Substitutions in an antibody Fv against the toxin RelE

The target is the addiction module toxin RelE from Mucilaginibacter.

Target sequence: MYRLVVLKSAAEDIKESAKWYEEQKEGLGKRFKSQVLHKLNNVQRNPLLYAVKFSEQFRFAQVDVFPFLIVFEIVGDEVRVNSVFHTSRNPSRF

Starting heavy (HC) and light (LC) chains, each numbered sequentially: VH: EVQLVESGGGLVQPGGSLRLSCAASGFTLSDYEIHWVRQAPGKGLEWVASIEPSKGYTSYADSVKGRFTISADTSKNTAYLQMNSLRAEDTAVYYCARLADFRGRRRNSPYAETLDYWGQGTLVTVSS VL: DIQMTQSPSSLSASVGDRVTITCRASQSIFDFLAWYQQKPGKAPKLLIYSASRLESGVPSRFSGSRSGTDFTLTISSLQPEDFATYYCQQEWDDDYTFGQGTKVEIK

The predicted pose of the binder on its target:
């Protein structure tokens, strides 16, 4: 079973998006983090189900309900989560 | 060298107000999140509030939302907790603490933030 | 809300004993957990961050581990200065909840 590691860049992405959603509606930031957590659990259980999409290294998982992608890679026995970003913004960043 | 010093505690009647201060030295306040954590006599730790001074983001425990306001004055290197509509259950020692990143600021490093330095606390007693 | 269930609430042990304290999260928090030590009349002191990483200056007899949502603080050989109250804290959610504490007393 892989160890899932949330990198600082991904933690900051999640934190800032959740704070933004919570400012729009009470409870919405918590709902966003819950959907991210749900997808991260799925990724940890079965990371190879997500095909390599970029640079022969990065894999993508879609967050449910919210228009966000989780970007991760497999390094040894670790699943390293690099980014969580909005699907309609700047996909060339990584 | 890093220090946090709380002040402003005291005795207050229910419904009253107090303002706590957290004076920081040995580091720049705006580089870190500042948290307030309280401990009722003989009880465990309870997280209260946090502020990210550089971005203005704040967060509050449900038990204090609408009654407490966290703020910072970066020119004085000091954080504050304004406590209004105080209740007997708010009686506690109030600590301020700094959230630090042990892995530095690299985007591709593991997340490792936690409360590394704490003040000595200030007692707030809410009693009729 | 993420609930942190810490056990036992207290324990008695002798110098040299191996002591384990557990903390269970109500949902996955990955490695977003810290352990603190608090002595009477003092502020809490950080022991372990990121579930298993030892804070600088903390003796190597302290260790932390994770299995799913279960977290363990272990003191391999209890020393007189280790009689204190220990708290876990989750750092995933923005309400940063603590466990209820475990008091370690001399037997």
């Amino acid at each position: 079973m892989y160890r899932l590691v949330v990198l600082k860049s991904a933690a900051e992405d999640i934190k800032e998006s959740a704070k933004w959603y919570e400012e729009q509606k009470e409870g919405l930031g918590k709902r966003f983090k819950s959907q991210v957590l749900h997808k991260l659990n799925n990724v940890q259980r079965n990371p190879l189900l997500y095909a390599v999409k970029f640079s022969e290294q990065f894999r993508f998982a879609q967050v449910d309900v919210f228009p966000f992608l989780i970007v991760f890679e497999i390094v040894g026995d670790e699943v390293r989560v690099n980014s969580v970003f909005h699907t309609s913004r700047n996909p060339s960043r990584f | 060298e890093v220090q946090l010093v709380e002040s402003g505690g005291g005795l207050v009647q229910p419904g009253g107000s107090l303002r706590l201060s957290c004076a920081a030295s040995g580091f720049t306040l705006s580089d870190y999140e500042i948290h307030w954590v309280r401990q009722a006599p003989g009880k465990g730790l309870e997280w209260v509030a946090s502020i990210e001074p550089s971005k203005g983001y704040t967060s509050y425990a449900d038990s204090v939302k609408g009654r407490f306001t966290i703020s910072a004055d970066t020119s004085k290197n000091t954080a504050y907790l304004q406590m209004n509509s105080l209740r007997a259950e708010d009686t506690a020692v109030y600590y301020c603490a700094r959230l630090a990143d042990f892995r530095g600021r690299r985007r591709n490093s593991p997340y490792a933030e936690t409360l590394d330095y704490w003040g000595q606390g200030t007692l707030v007693t809410v009693s009729s | 809300d993420i609930q942190m269930t810490q056990s036992p609430s207290s324990l008695s042990a002798s110098v040299g004993d191996r002591v384990t304290i557990t903390c269970r999260a109500s949902q996955s928090i990955f490695d977003f957990l810290a352990w603190y030590q608090q002595k009477p009349g003092k502020a809490p002191k950080l022991l372990i961050y990121s579930a298993s990483r030892l804070e600088s200056g903390v003796p190597s007899r302290f260790s932390g581990s994770r299995s799913g949502t279960d977290f363990t603080l272990t003191i391999s050989s209890l020393q007189p200065e280790d009689f204190a109250t220990y708290y876990c804290q989750q750092e995933w959610d923005d309400d940063y909840t603590f466990g209820q504490g475990t008091k370690v007393e001399i037997k």

All structures and binding changes here are computational predictions, not experimental observations.

1. What do HC Y57S and P110F do to the starting design, the first parent sequence? They are predicted to weaken binding greatly. In the parent, HC Tyr57 lies against target Lys19 and HC Pro110 against target Val5. The new complex cannot be modelled reliably, so lost aromatic surface and crowding by phenylalanine are only possible causes. The parent stays until a design outperforms it.

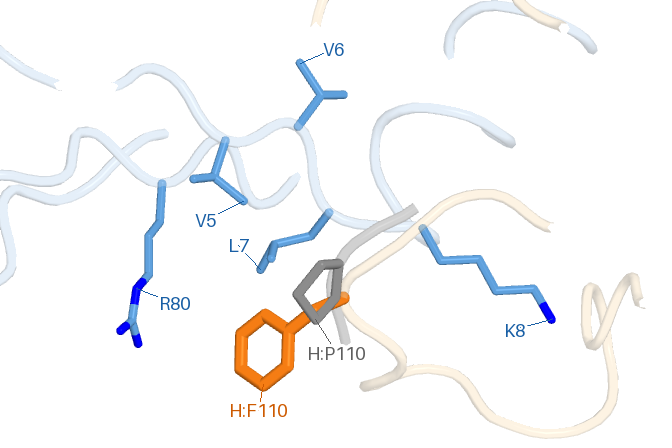
HC P110F near target Val5, Val6, Leu7, Lys8 and Arg80, with the old side chain gray, the new one orange and target residues blue. Only one of the repeated predictions is pictured each time, with dashes for its possible hydrogen bonds; the text counts only contacts that most of the models share.

2. How do HC K55H and S109M fare? The pair is predicted to be strongly deleterious. HC Lys55 originally forms a salt bridge with target Glu16, and HC Ser109 hydrogen-bonds to target Lys8, backbone to backbone. Histidine, being mostly uncharged, may not sustain the bridge, but the model finds no dependable placement to support an explanation.

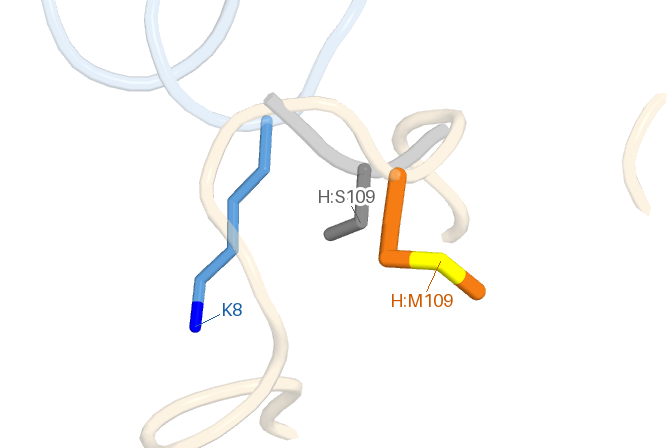
HC S109M beside target Lys8.

3. What if HC A100M accompanies S109E? The predicted effect is neutral, and neither is kept. HC position 100 makes no lasting target contact with either side chain. HC Glu109 preserves the backbone bond to target Lys8, which loses its salt bridge to HC Asp101 but gains contact with HC Phe102. These changes may offset each other.

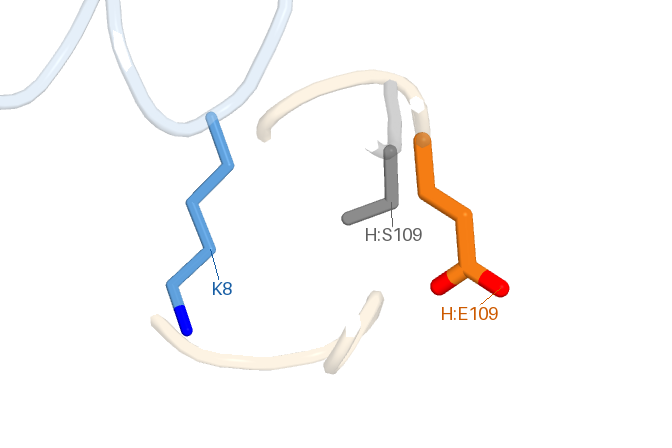
HC S109E next to target Lys8.

4. What follows from LC S28E and D93E? Binding is predicted to weaken. LC Glu28 rests against target Leu37, which serine only grazed, while LC position 93 remains peripheral. The binder shifts, however, losing the backbone bonds from HC Arg107 to target Ser9 and from HC Tyr111 to target Val6. That may outweigh the added contact.

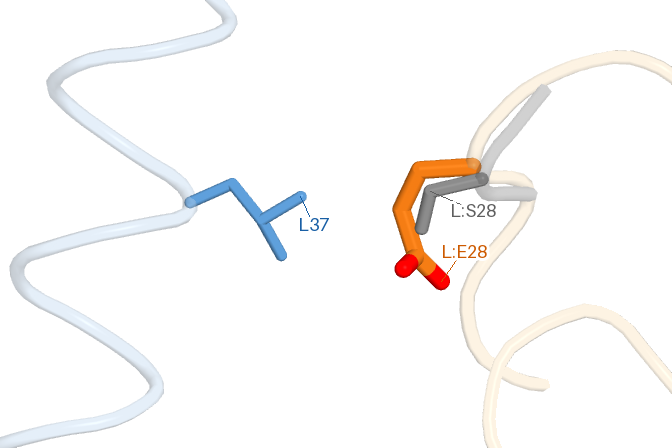
LC S28E and target Leu37, with the old binder overlaid on the new pose.

5. How does the model judge HC Y57I and R107N with LC F32N? It finds this design far less likely to bind. In the parent, HC Tyr57 touches target Lys19, HC Arg107 hydrogen-bonds to target Ser9, and LC Phe32 covers target Val6. Polar asparagine seems a poor partner for valine, but with no trustworthy structure the cause remains open.

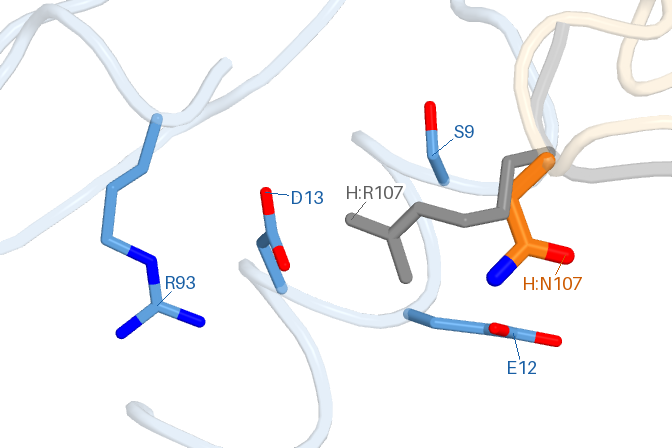
HC R107N near target Ser9, Glu12, Asp13 and Arg93.

6. What happens with LC Q27G and F32P? They are predicted to diminish binding. LC Gln27 lay against target Leu37 and LC Phe32 against target Val6, and neither smaller replacement keeps a stable contact. New salt bridges from HC Glu52 to target Lys15 and from HC Arg107 to target Glu12 apparently cannot make up for the lost packing.

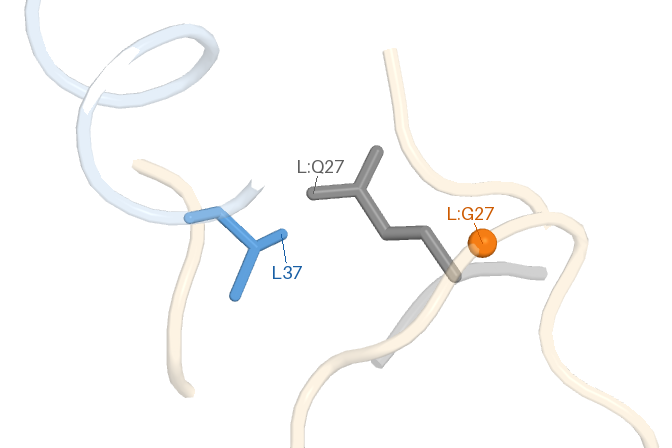
LC Q27G beside target Leu37.

7. What about HC D101G, R107H and P110R together? A large loss of binding is predicted. The original residues meet target Lys8, Ser9 and Val5, respectively. Glycine removes a negative charge beside the lysine, and arginine brings a positive one to a nonpolar contact. Either could hurt, although the modelled complex is too uncertain to tell.

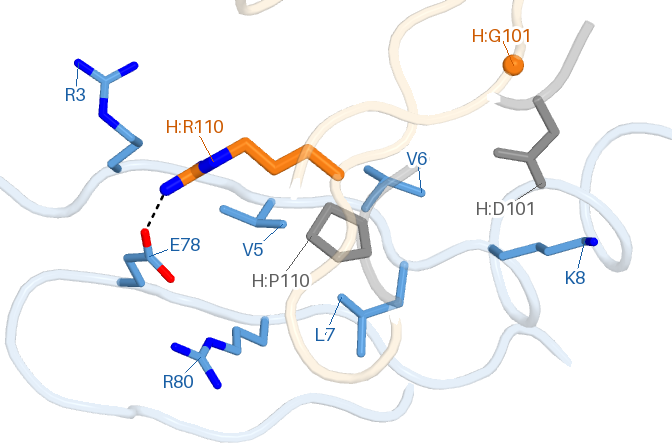
HC P110R and D101G with target Arg3, Val5 to Lys8, Glu78 and Arg80.

8. What comes of pairing HC R106P with S109E? This design is predicted to strengthen binding and becomes the parent sequence. HC position 106 still only brushes target Lys8, and Glu109 retains its backbone bond there. HC Glu113 gains packing against target Lys15, while HC Asp101 lets go of target Lys8 and LC Gln27 of target Leu37. The contacts do not clearly explain the gain. Proline may stiffen the CDR-H3 loop, and less positive charge may suit this basic surface.

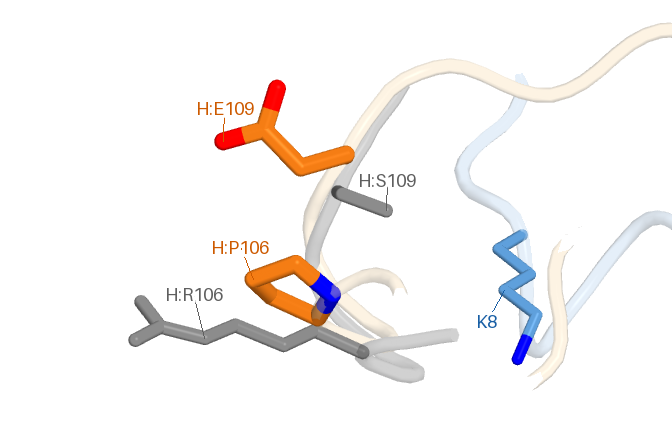
HC S109E and R106P around target Lys8.

9. How do HC T58N and P110L compare with the new parent? They are predicted to be deleterious. HC position 58 loses a faint contact with target Glu23. HC Leu110 still meets target Val5, but the backbone of HC Asn108 releases target Arg80, and LC Trp92 leaves target Val36. Every design replacing Pro110 so far fares worse, hinting that its ring shapes the loop.

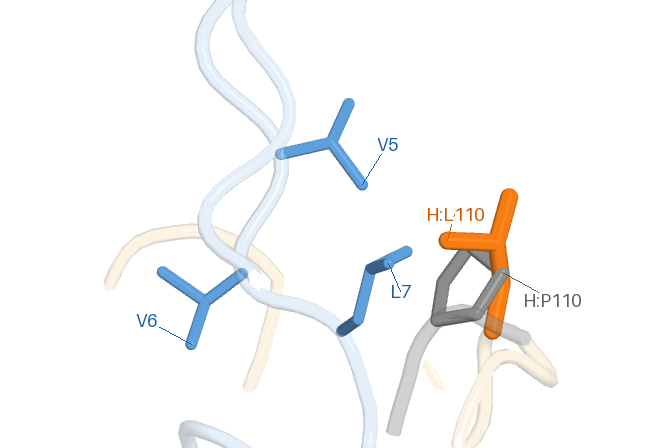
HC P110L near target Val5, Val6 and Leu7.

10. What is the effect of HC F102S, R105I and A112S? They are predicted to boost binding, and all three enter the parent sequence. HC Arg105 hardly reached target Lys8, whereas Ile105 lies against it and hydrogen-bonds to it through the backbone. Replacing a like charge with a nonpolar group plausibly suits lysine's long hydrocarbon stem. HC Ser102 keeps a backbone bond to that lysine, and Ser112 makes no steady contact. LC Phe30 gains target Val6, though LC Asp94 loses its bridge to target Lys33.

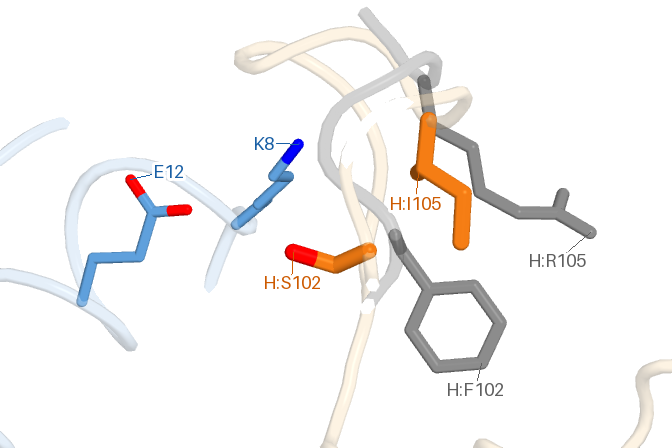
HC F102S and R105I with target Lys8 and Glu12.

11. Where do LC F32I, D93P and D95S lead? By the model, this design is less likely to bind. LC Ile32 keeps target Val6 but loses Ala11, which the phenylalanine also reached. LC Pro93 touches that alanine but gives up the aspartate's salt bridge to target Lys30, and LC position 95 stays marginal. HC Glu52 also loses its bridge to target Lys19, so weaker charge pairing may contribute.

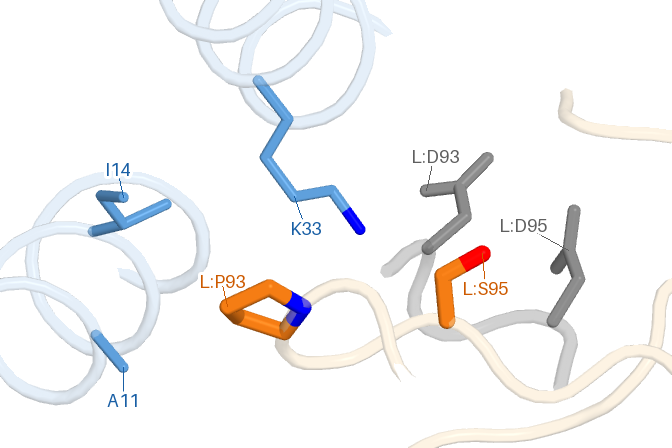
LC D93P and D95S near target Ala11, Ile14 and Lys33, with the old binder overlaid on the new pose.

12. What do HC I105V and N108V change? Predicted binding is essentially unchanged, so the parent stands. HC Val105 reproduces isoleucine's packing and backbone bond with target Lys8, and HC Val108 keeps the backbone bond to target Arg80. Such main-chain bonds can survive a different side chain.

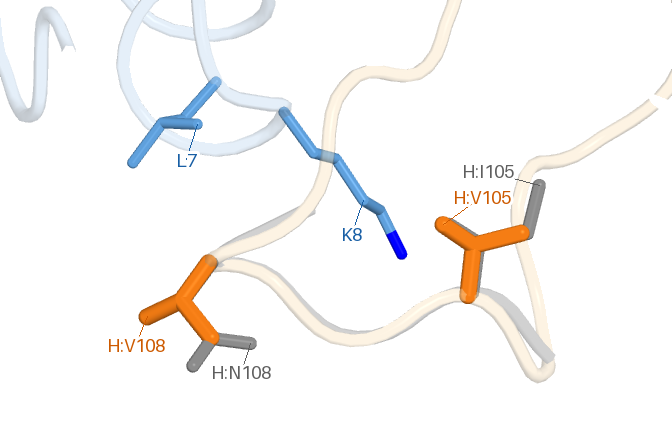
HC N108V and I105V near target Leu7 and Lys8.

13. How do HC R103D and LC D93E perform? They are predicted to be neutral and are not retained. HC position 103 only skims target Lys8 with either charge. LC Glu93 remains near target Lys30 and Lys33 but loses the salt bridge to Lys30. That bridge is either of modest value or balanced by the HC charge reversal.

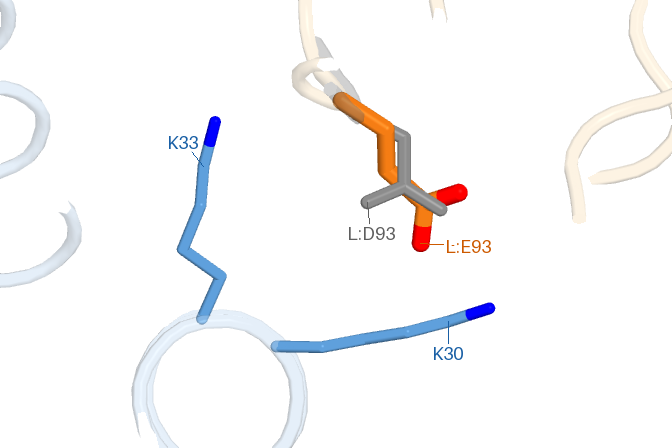
LC D93E with target Lys30 and Lys33.

14. What results from HC E109N with LC F30W? Binding is predicted to diminish sharply. HC Asn109 keeps the backbone bond to target Lys8 but lacks the negative charge. LC Trp30 still covers target Leu4, Leu37 and Leu40, yet loses Val6 and extends toward polar Asn41 and Gln44. HC Ile105 also loses its hydrogen bond to target Lys8. The bulkier ring, the missing charge or both could be responsible.

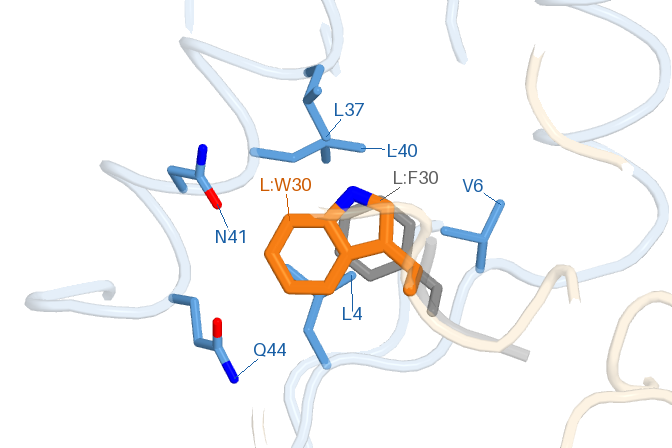
LC F30W among target Leu4, Val6, Leu37, Leu40, Asn41 and Gln44.

15. And HC R107T with LC F30I? The model predicts no real change, leaving the parent in place. HC Thr107 gives up arginine's hydrogen bonds to target Ser9 and salt bridge to Glu12. LC Ile30 holds target Leu4, Val6 and Leu37 but not Leu40. At target Arg3, both a salt bridge from LC Asp31 and a like-charge approach by LC Arg66 vanish. The contacts do not explain why these losses cost so little.

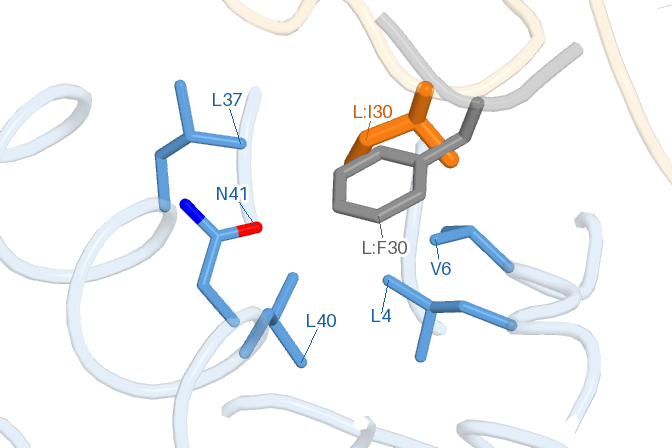
LC F30I among target Leu4, Val6, Leu37, Leu40 and Asn41.

16. What do HC E33D and LC D95P bring? They are predicted to be beneficial, and both join the parent sequence. The shorter HC Asp33 still bridges target Lys15 and Lys19, and LC position 95 remains at the edge of target Lys30. Nearby, LC Asp93 gains a salt bridge to target Lys33 and LC Asp94 a backbone bond to target Lys30, although LC Asp1 loses its bridge there. Proline may hold CDR-L3 so that its aspartates face the lysines.

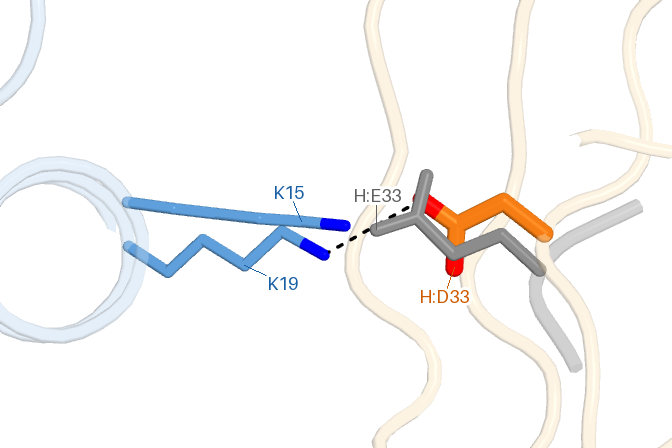
HC E33D with target Lys15 and Lys19.

17. What is the outcome of HC K55R, R107P and N108T? The combination is predicted to be neutral and is not carried forward. HC Arg55 bridges target Glu16 and Glu23, where lysine no longer made steady contact, but HC Glu52 now sits near the like-charged Glu16. HC Pro107 keeps backbone bonds to target Ser9 while losing the bridge to Glu12, and HC Thr108 still bonds to target Arg80. Gains and losses seem to cancel.

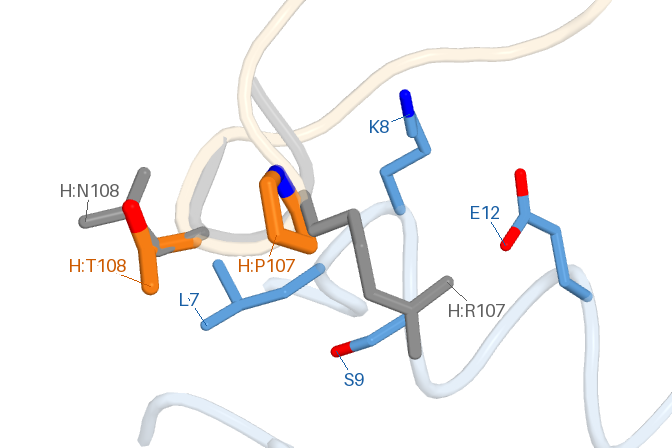
HC R107P and N108T near target Leu7, Lys8, Ser9 and Glu12.

The best overall is design 16, with HC E33D, F102S, R105I, R106P, S109E and A112S, plus LC D95P. It is predicted to bind far more strongly than the starting design, through a confidently modelled interface.

Final sequences: VH: EVQLVESGGGLVQPGGSLRLSCAASGFTLSDYDIHWVRQAPGKGLEWVASIEPSKGYTSYADSVKGRFTISADTSKNTAYLQMNSLRAEDTAVYYCARLADSRGIPRNEPYSETLDYWGQGTLVTVSS VL: DIQMTQSPSSLSASVGDRVTITCRASQSIFDFLAWYQQKPGKAPKLLIYSASRLESGVPSRFSGSRSGTDFTLTISSLQPEDFATYYCQQEWDDPYTFGQGTKVEIK

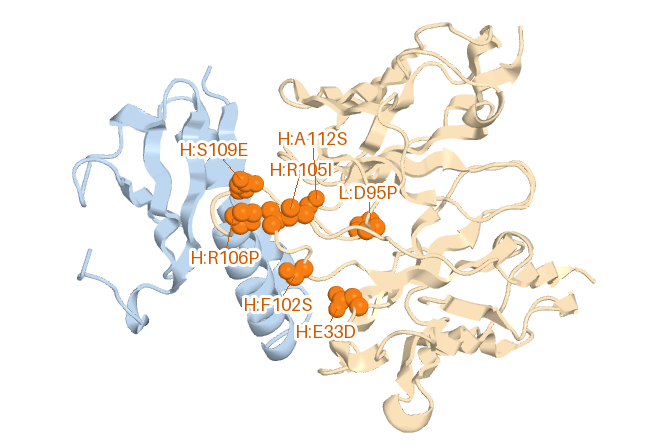
The final complex, with the target pale blue, the binder pale orange and the side chains that differ from the start as orange spheres.

For this target, the predictions favor acidic side chains facing its lysines: HC Asp33, Glu52 and Glu113 around target Lys15 and Lys19, and LC Asp93 and Asp94 around target Lys30 and Lys33. Target Lys8 and Ser9 are held largely by the CDR-H3 backbone. The favored loop has fewer arginines, isoleucine or valine at HC 105, proline at 106 and 110, and glutamate at 109, while HC 107 and 108 accept some variety.

The nonpolar patch of target Leu4, Val6, Leu37 and Leu40 suits phenylalanine or isoleucine at LC 30 and phenylalanine at LC 32. Designs that replace HC Tyr57, HC Pro110 or LC Phe32, or enlarge LC Phe30 to tryptophan, are all predicted to bind less well. Those substitutions are best avoided, though each was tested only alongside others.